# Reading the interface between a minibinder and an ArsR family regulator

The starting design was a 64-residue minibinder with three helices, set against an ArsR family transcriptional regulator from Bacillales.

Target sequence: MNQTHPLRSEDIASYVKVMSDPTRLLILKLVSKKEYCVCQFVEMFEMSQPSISQHLKKLKSLQLIEETRRGQWRFYSLNTASNATDIVHAIIDQIPDQDEHYVDLINKERPVDCG

Starting binder sequence: MTEAERRADEDFGEYLKENPGIRKGLDEIMEMSYLYVDVDESKLSPEQRKAYQAYDAFLAKYIQ

A model of the two together, with the target as the first chain:
Amino acid sequence: MNQTHPLRSEDIASYVKVMSDPTRLLILKLVSKKEYCVCQFVEMFEMSQPSISQHLKKLKSLQLIEETRRGQWRFYSLNTASNATDIVHAIIDQIPDQDEHYVDLINKERPVDCG
Amino acid sequence: MTEAERRADEDFGEYLKENPGIRKGLDEIMEMSYLYVDVDESKLSPEQRKAYQAYDAFLAKYIQ
Repeated sequence: MNQTHPLRSEDIASYVKVMSDPTRLLILKLVSKKEYCVCQFVEMFEMSQPSISQHLKKLKSLQLIEETRRGQWRFYSLNTASNATDIVHAIIDQIPDQDEHYVDLINKERPVDCG
Repeated sequence: MTEAERRADEDFGEYLKENPGIRKGLDEIMEMSYLYVDVDESKLSPEQRKAYQAYDAFLAKYIQ
């Protein structure tokens, strides 16, 4: 996907489709505020690493998140250079910080312990 | 966690118990990559690649 071209309807449809999943919406809201590693997502979402990895793969394939490697660990943050940045924010900004599901995730957050 | 994700984790767990070769291959990939995102399939053995493709196809049925 070319980040510098105007969005086409098919690009927008792909972004909307990948964001229609409630888990991926909450991942995007989380990473819009700071970076997270997979072990944190596993504990916060109480979801297996294979399942978390599937969600991250879908977001990364559309370049909505970016990966930063620190040693053998992988951290994810929002890709603010993407041509999707405005539509992502338009959607996730509708999720209030007091959203019950979002608050539950934040309450389960633990410091990075990936090894 | 959605209901689909709960079912995915349960069913995949049972699948791996019934398919120890797949489980072994995925464990090996985890040791090399620490994650199943952007795995370099060219560095996988035939058995590891089969395991990775099985994982991807299996969870795609639940996580869309």

The binder gathered around the target helix carrying P50, S51, Q54 and H55. Its first helix reached target T23 and S48, while its third helix and tail lay along target P50 to K57. Its central loop, from Y34 to D38, extended toward target V38, K60, R74 and Y76.

All structures and binding changes described here came from a computational model, and none was measured. Each round made one or two swaps in the incumbent, the best binder so far.

## The first helix, the tail and their neighbours

Round 1 tried E5→F + L35→I. Binder E5 had hydrogen-bonded to target T23 and H55, while binder L35 rested against target V38, R74 and Y76. The takeaway was that predicted binding deteriorated, so the starting design stayed. The variant could not be placed reliably on the target. Phenylalanine cannot supply glutamate's hydrogen bonds, but either swap could have been responsible.

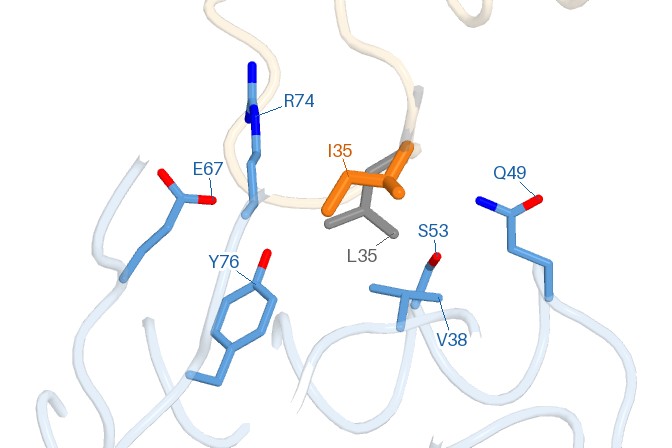
L35→I near target V38, R74 and Y76, with the old side chain gray, the new one orange and target residues blue. Dashes in these pictures mark polar contacts in a single prediction; the text counts only contacts that most of the models share.

Round 2 made I63→S in the tail, where isoleucine had nestled against target S51, Q54 and H55. The variant was predicted to be a far worse binder than the incumbent and was dropped. No dependable arrangement emerged. Small, polar serine probably could not cover the stretch of helix that isoleucine had shielded from water.

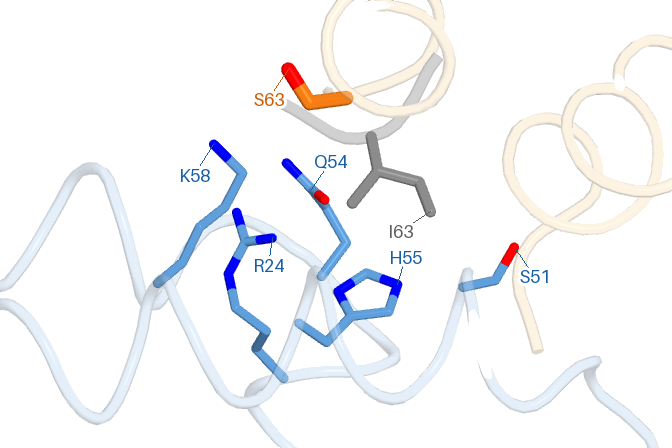
I63→S, laid onto the earlier design's pose, near target S51, Q54 and H55.

Round 3 combined E5→D + L59→A. Binder E5 had touched target T23, M47 and H55, and binder L59 had leaned on target P50 and Q54. The pair amounted to a downgrade in modelled binding and was set aside. Its contacts were uncertain. Both swaps shortened a side chain, and alanine may have left a gap against the target helix, although their effects could not be separated here.

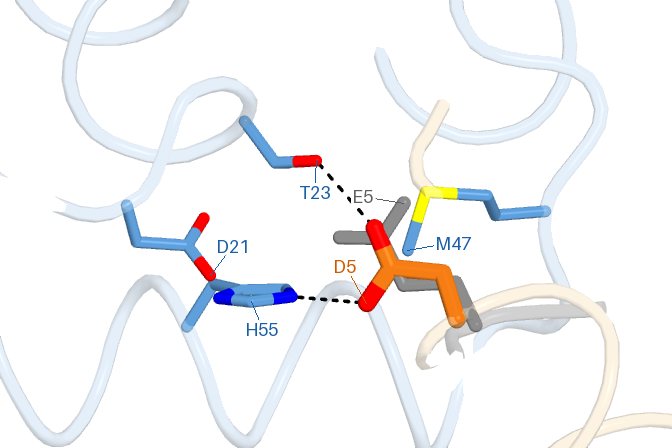
E5→D beside target D21, T23, M47 and H55.

Round 4 tested I63→V, at the tail's contact with target S51, Q54 and H55. Its effect was to weaken predicted binding greatly, and isoleucine stayed. The model settled on no trustworthy placement. Valine is also branched and hydrophobic but has one carbon fewer, suggesting that reach mattered in this version of the binder.

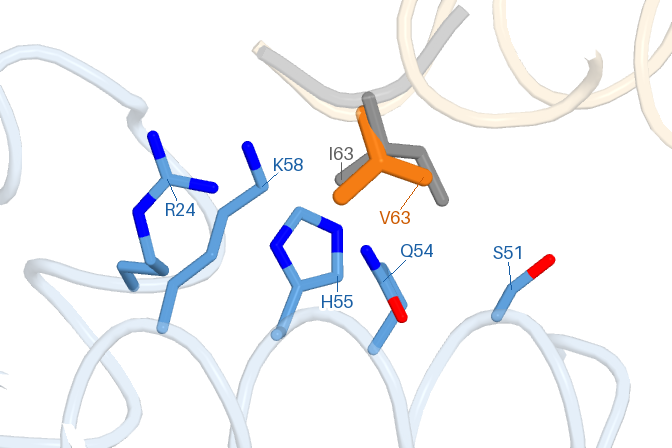
I63→V beside target S51, Q54, H55 and K58.

Round 5 paired D9→N + Q64→D. Binder D9 had hydrogen-bonded to target S51 and to both the side chain and backbone of target S48, while the backbone of binder Q64 bonded to target R24. The variant was expected to bind much less strongly and was discarded. Its position was unresolved. Asparagine replaces an accepting oxygen with a donor group, which might have upset the serine network, though the added charge at the tail could also have contributed.

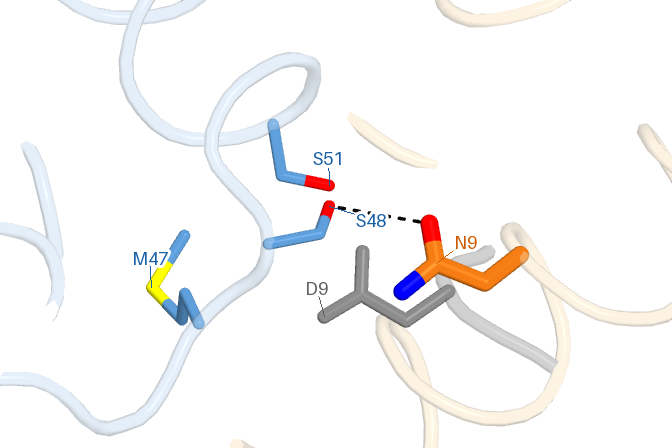
D9→N with target M47, S48 and S51.

## The central loop and the surfaces beside it

Round 6 introduced Y36→D + Y55→N. Both tyrosines had lain against target P50, with the first also touching target S53 and the second hydrogen-bonding to target Q54 and the P50 backbone. The upshot was a steep fall in computed binding, so both tyrosines remained. No reliable contacts could be read. Aromatic rings make good partners for proline, and trading both for short polar groups plausibly removed too much nonpolar cover.

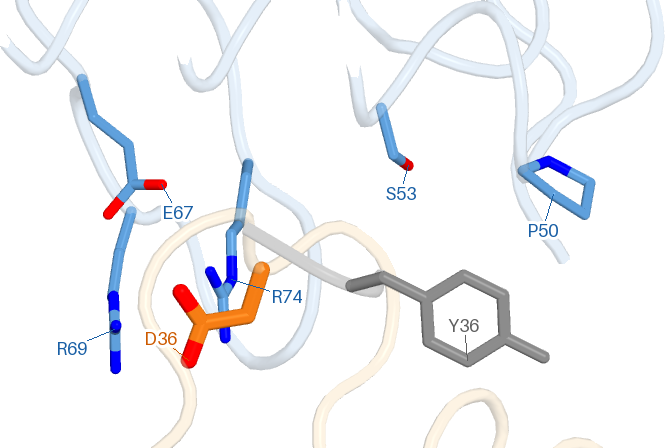
Y36→D, laid onto the earlier design's pose, near target P50, S53 and R74.

Round 7 made D38→E. The aspartate had formed a salt bridge with target K60 while sitting near the like charge of target E67. The model judged this a far worse binder than the incumbent, and it was not kept. The bound arrangement was unclear. Since the charge was unchanged, the extra length may have misplaced the acid between its attracting and repelling neighbours.

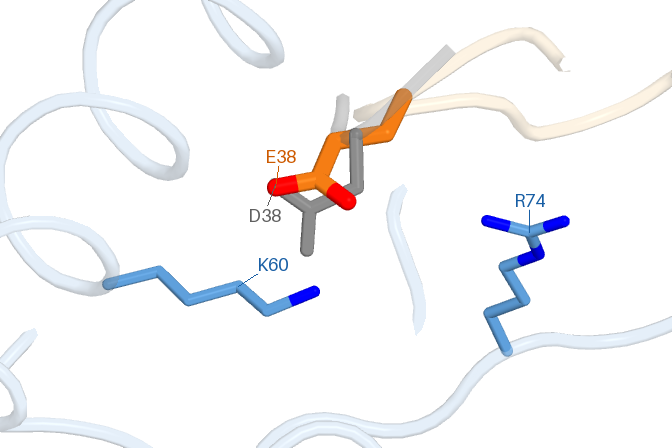
D38→E with target K60 and R74.

Round 8 tried A4→R + L35→D. Binder A4 had no lasting contact with the target, whereas binder L35 lay against target V38, R74 and Y76. This was a large upgrade to predicted binding, and the variant became the incumbent. Binder D35 still touched target V38, and added a salt bridge to target R74 and a hydrogen bond to target Y76. Nearby, binder V37 gained contact with target K57, and a backbone bond to target R74 passed from binder V37 to D38. Binder R4 found no regular partner, so the acid's match to its polar surroundings was the likelier explanation, though this round did not isolate it.

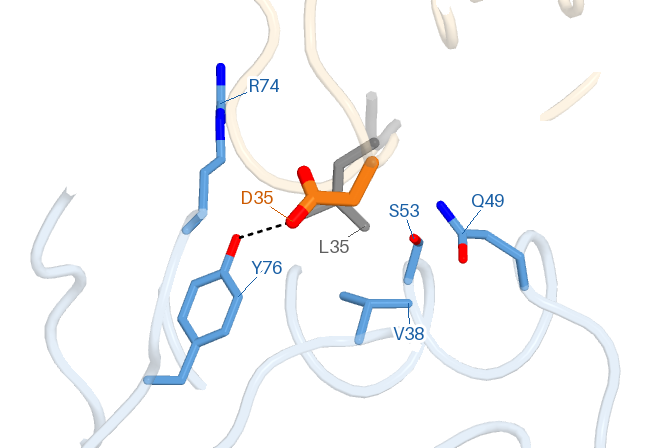
L35→D among target V38, R74 and Y76.

Round 9 combined Y52→F + I63→L. In the incumbent, binder Y52 hydrogen-bonded to target K57, and binder I63 touched target S51, Q54, H55 and K58. Together the swaps sharply weakened modelled binding, and neither was retained. Binder F52 only grazed target K57, while binder L63 kept target S51 and Q54 but lost H55 and K58. The missing hydroxyl, the shifted branch point or both could have accounted for the loss.

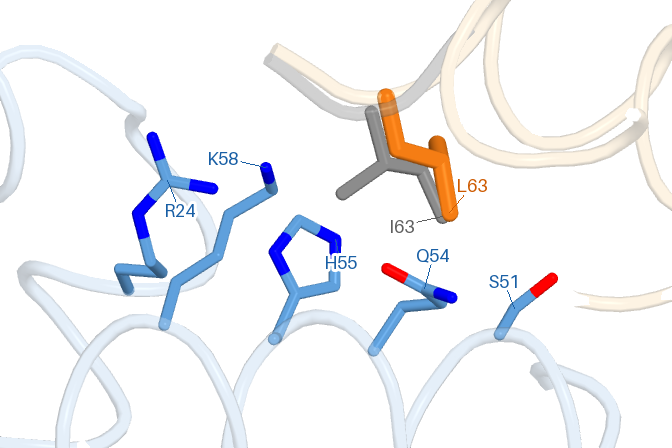
I63→L beside target S51, Q54, H55 and K58.

Round 10 tested V37→Y, where valine had been tucked among target S53, L56, K57 and Y76. The variant was predicted to bind much less strongly, leaving the incumbent in place. It could not be positioned with any certainty. A tyrosine ring was probably too bulky for this space between the target's helix and strand.

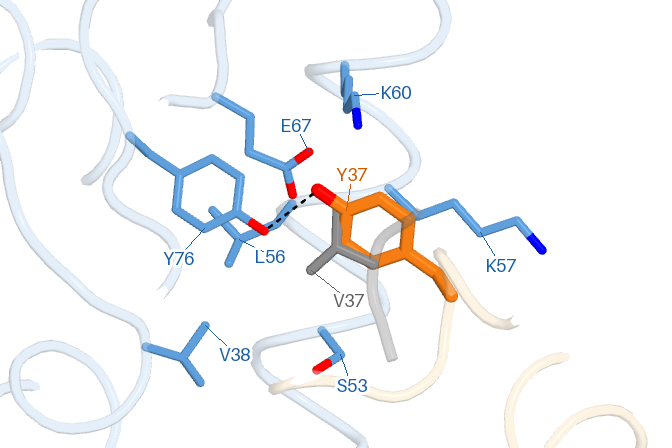
V37→Y among target S53, L56, K57 and Y76.

Round 11 made D35→F, replacing the acid that touched target V38 and bonded to target R74 and Y76. The takeaway was that computed binding declined, so aspartate stayed. Phenylalanine lay against target V38 and Q49, without the salt bridge or hydrogen bond. Binder Y34 gained contacts with target V38 and R74, but links from binder M30 and Y34 to target Q49 disappeared, as did the bond from binder S33 to target R74. This lone swap suggested that polar pairing at position 35 was worth more than nonpolar bulk.

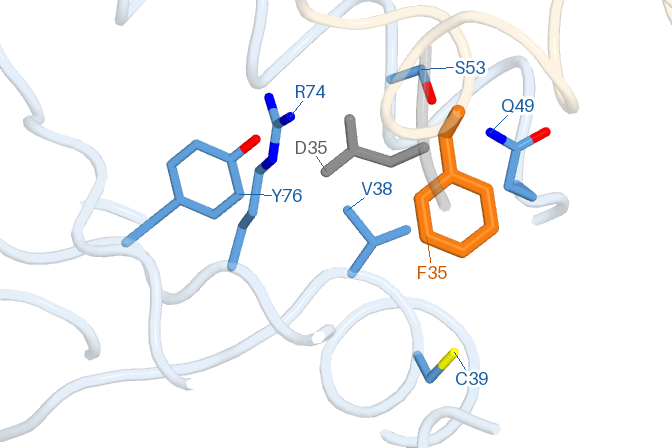
D35→F near target V38, Q49, R74 and Y76.

Round 12 paired D38→S + I63→V. Binder D38 had a salt bridge to target K60 and a backbone bond to target R74, and binder I63 met target S51, Q54, H55 and K58. The variant was predicted to be about as good a binder as the incumbent, which stayed. Binder S38 kept the backbone bond, rested against target R74 and hydrogen-bonded to target E67. Binder V63 lost target S51, and target R74 lost its bonds to binder S33 and D35. Given valine's cost in round 4, relief of the repulsion with target E67 may have offset a loss, or this incumbent may simply have tolerated valine better.

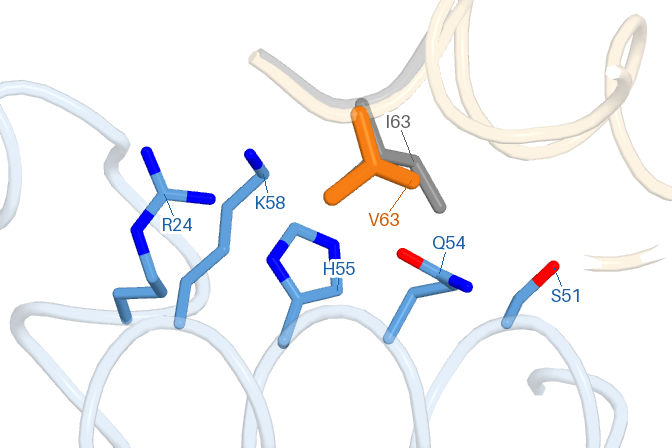
I63→V near target S51, Q54, H55 and K58.

## The faces of the binder's helices

Round 13 tried Y55→M. The tyrosine had rested on target P50 and hydrogen-bonded to target P50 and Q54. The swap counted as an upgrade to predicted binding and entered the incumbent. Methionine kept only the contact with target P50. Its flexible chain may have fitted the proline better, and interface hydrogen bonds do not always repay the cost of shedding water, but the contacts alone did not explain the gain.

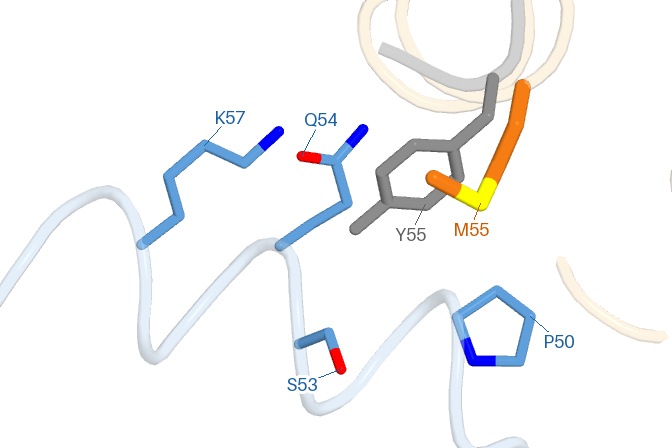
Y55→M beside target P50, S53, Q54 and K57.

Round 14 combined E5→D + M30→L. Binder E5 had bonded to target T23 and H55 and touched M47, close to the negative charge of target D21. Binder M30 had leaned on target Q49. The effect was to strengthen modelled binding, and both swaps were carried forward. The new residues kept those contacts, but the shorter acid no longer crowded target D21, which now formed a salt bridge with binder R4. Binder T2 also met target P22. Better charge placement was a plausible cause, though leucine may have contributed. The result also hinted that L59→A had been the liability in round 3.

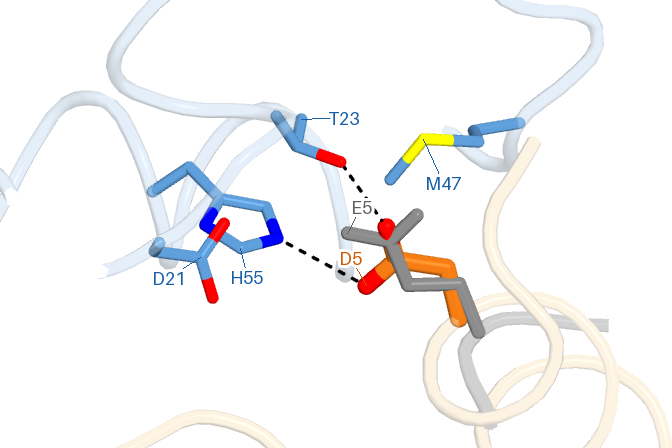
E5→D with target D21, T23, M47 and H55.

## The loop along the target's strand

Round 15 made S33→G + D35→L. The backbone of binder S33 had bonded to target R74, while binder D35 engaged target V38, R74 and Y76. The variant was expected to bind less strongly and was dropped. Glycine kept the backbone bond, and leucine touched target V38 and R74 and bonded through its backbone to target S53. However, the acid's polar bonds were gone, along with links from binder L30 and Y34 to target Q49 and a hydrogen bond to target Q72. This fitted a preference for aspartate, although glycine could also have loosened the second helix.

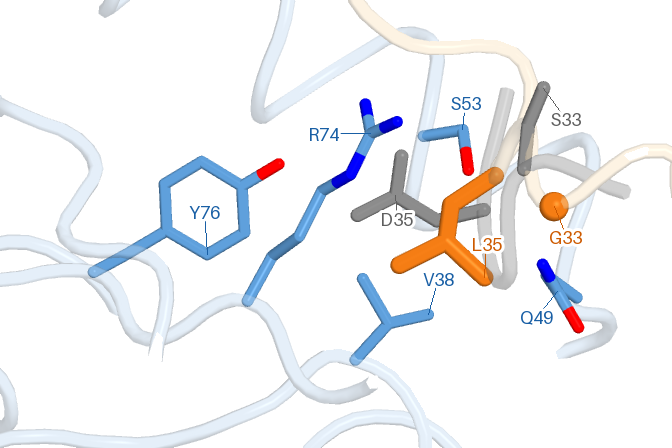
S33→G + D35→L near target V38, S53, R74 and Y76.

Round 16 tested R4→K + V37→N. Binder R4 had paired with target D21, and binder V37 sat among target S53, L56, K57 and Y76. The upshot was that predicted binding held roughly steady, and the incumbent remained. Lysine preserved the salt bridge. Asparagine touched only target S53 but hydrogen-bonded to its backbone, and several neighbouring contacts shifted. New polar bonds may have balanced the lost packing, in a space that seemed to suit compact side chains.

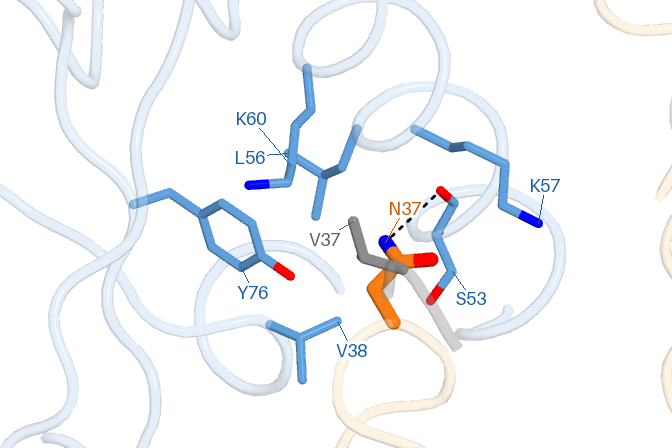
V37→N among target S53, L56, K57 and Y76.

## The whole interface

The best design by prediction was the incumbent from round 14, which ranked far above the start and carried A4→R + E5→D + M30→L + L35→D + Y55→M.

Final binder sequence: MTERDRRADEDFGEYLKENPGIRKGLDEILEMSYDYVDVDESKLSPEQRKAYQAMDAFLAKYIQ

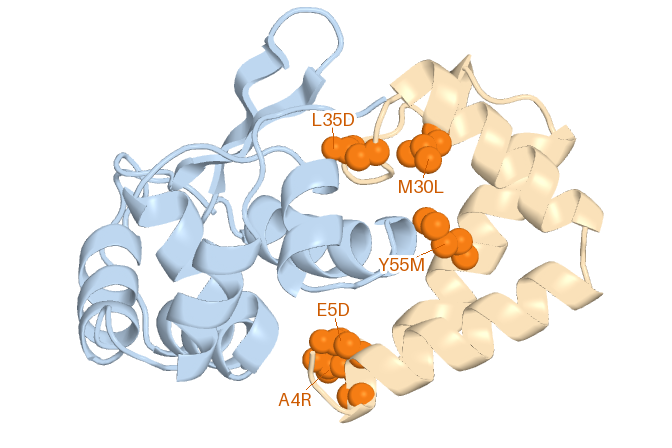
The whole final complex, with the target pale blue, the binder pale orange and the side chains that differ from the start as orange spheres.

The predictions favored a binder that answered the target's polar groups with short acids. The clearest case was aspartate at binder position 35, facing target R74 and Y76, where designs with hydrophobic residues fared worse. Paired swaps gave softer support for binder D5 at target T23 and H55, binder D9 at target S48 and S51, and either arginine or lysine at binder position 4 opposite target D21.

Along the target helix from P50 to K58, the predictions favored nonpolar cover from binder Y36, M55, L59 and I63, with binder Y52 offering a hydroxyl to target K57. Of these, only positions 55 and 63 were tested alone. The model disfavored a bulky ring at binder position 37, a longer acid at 38 and, in most settings, replacing isoleucine at 63, where even the loss of one carbon could be costly.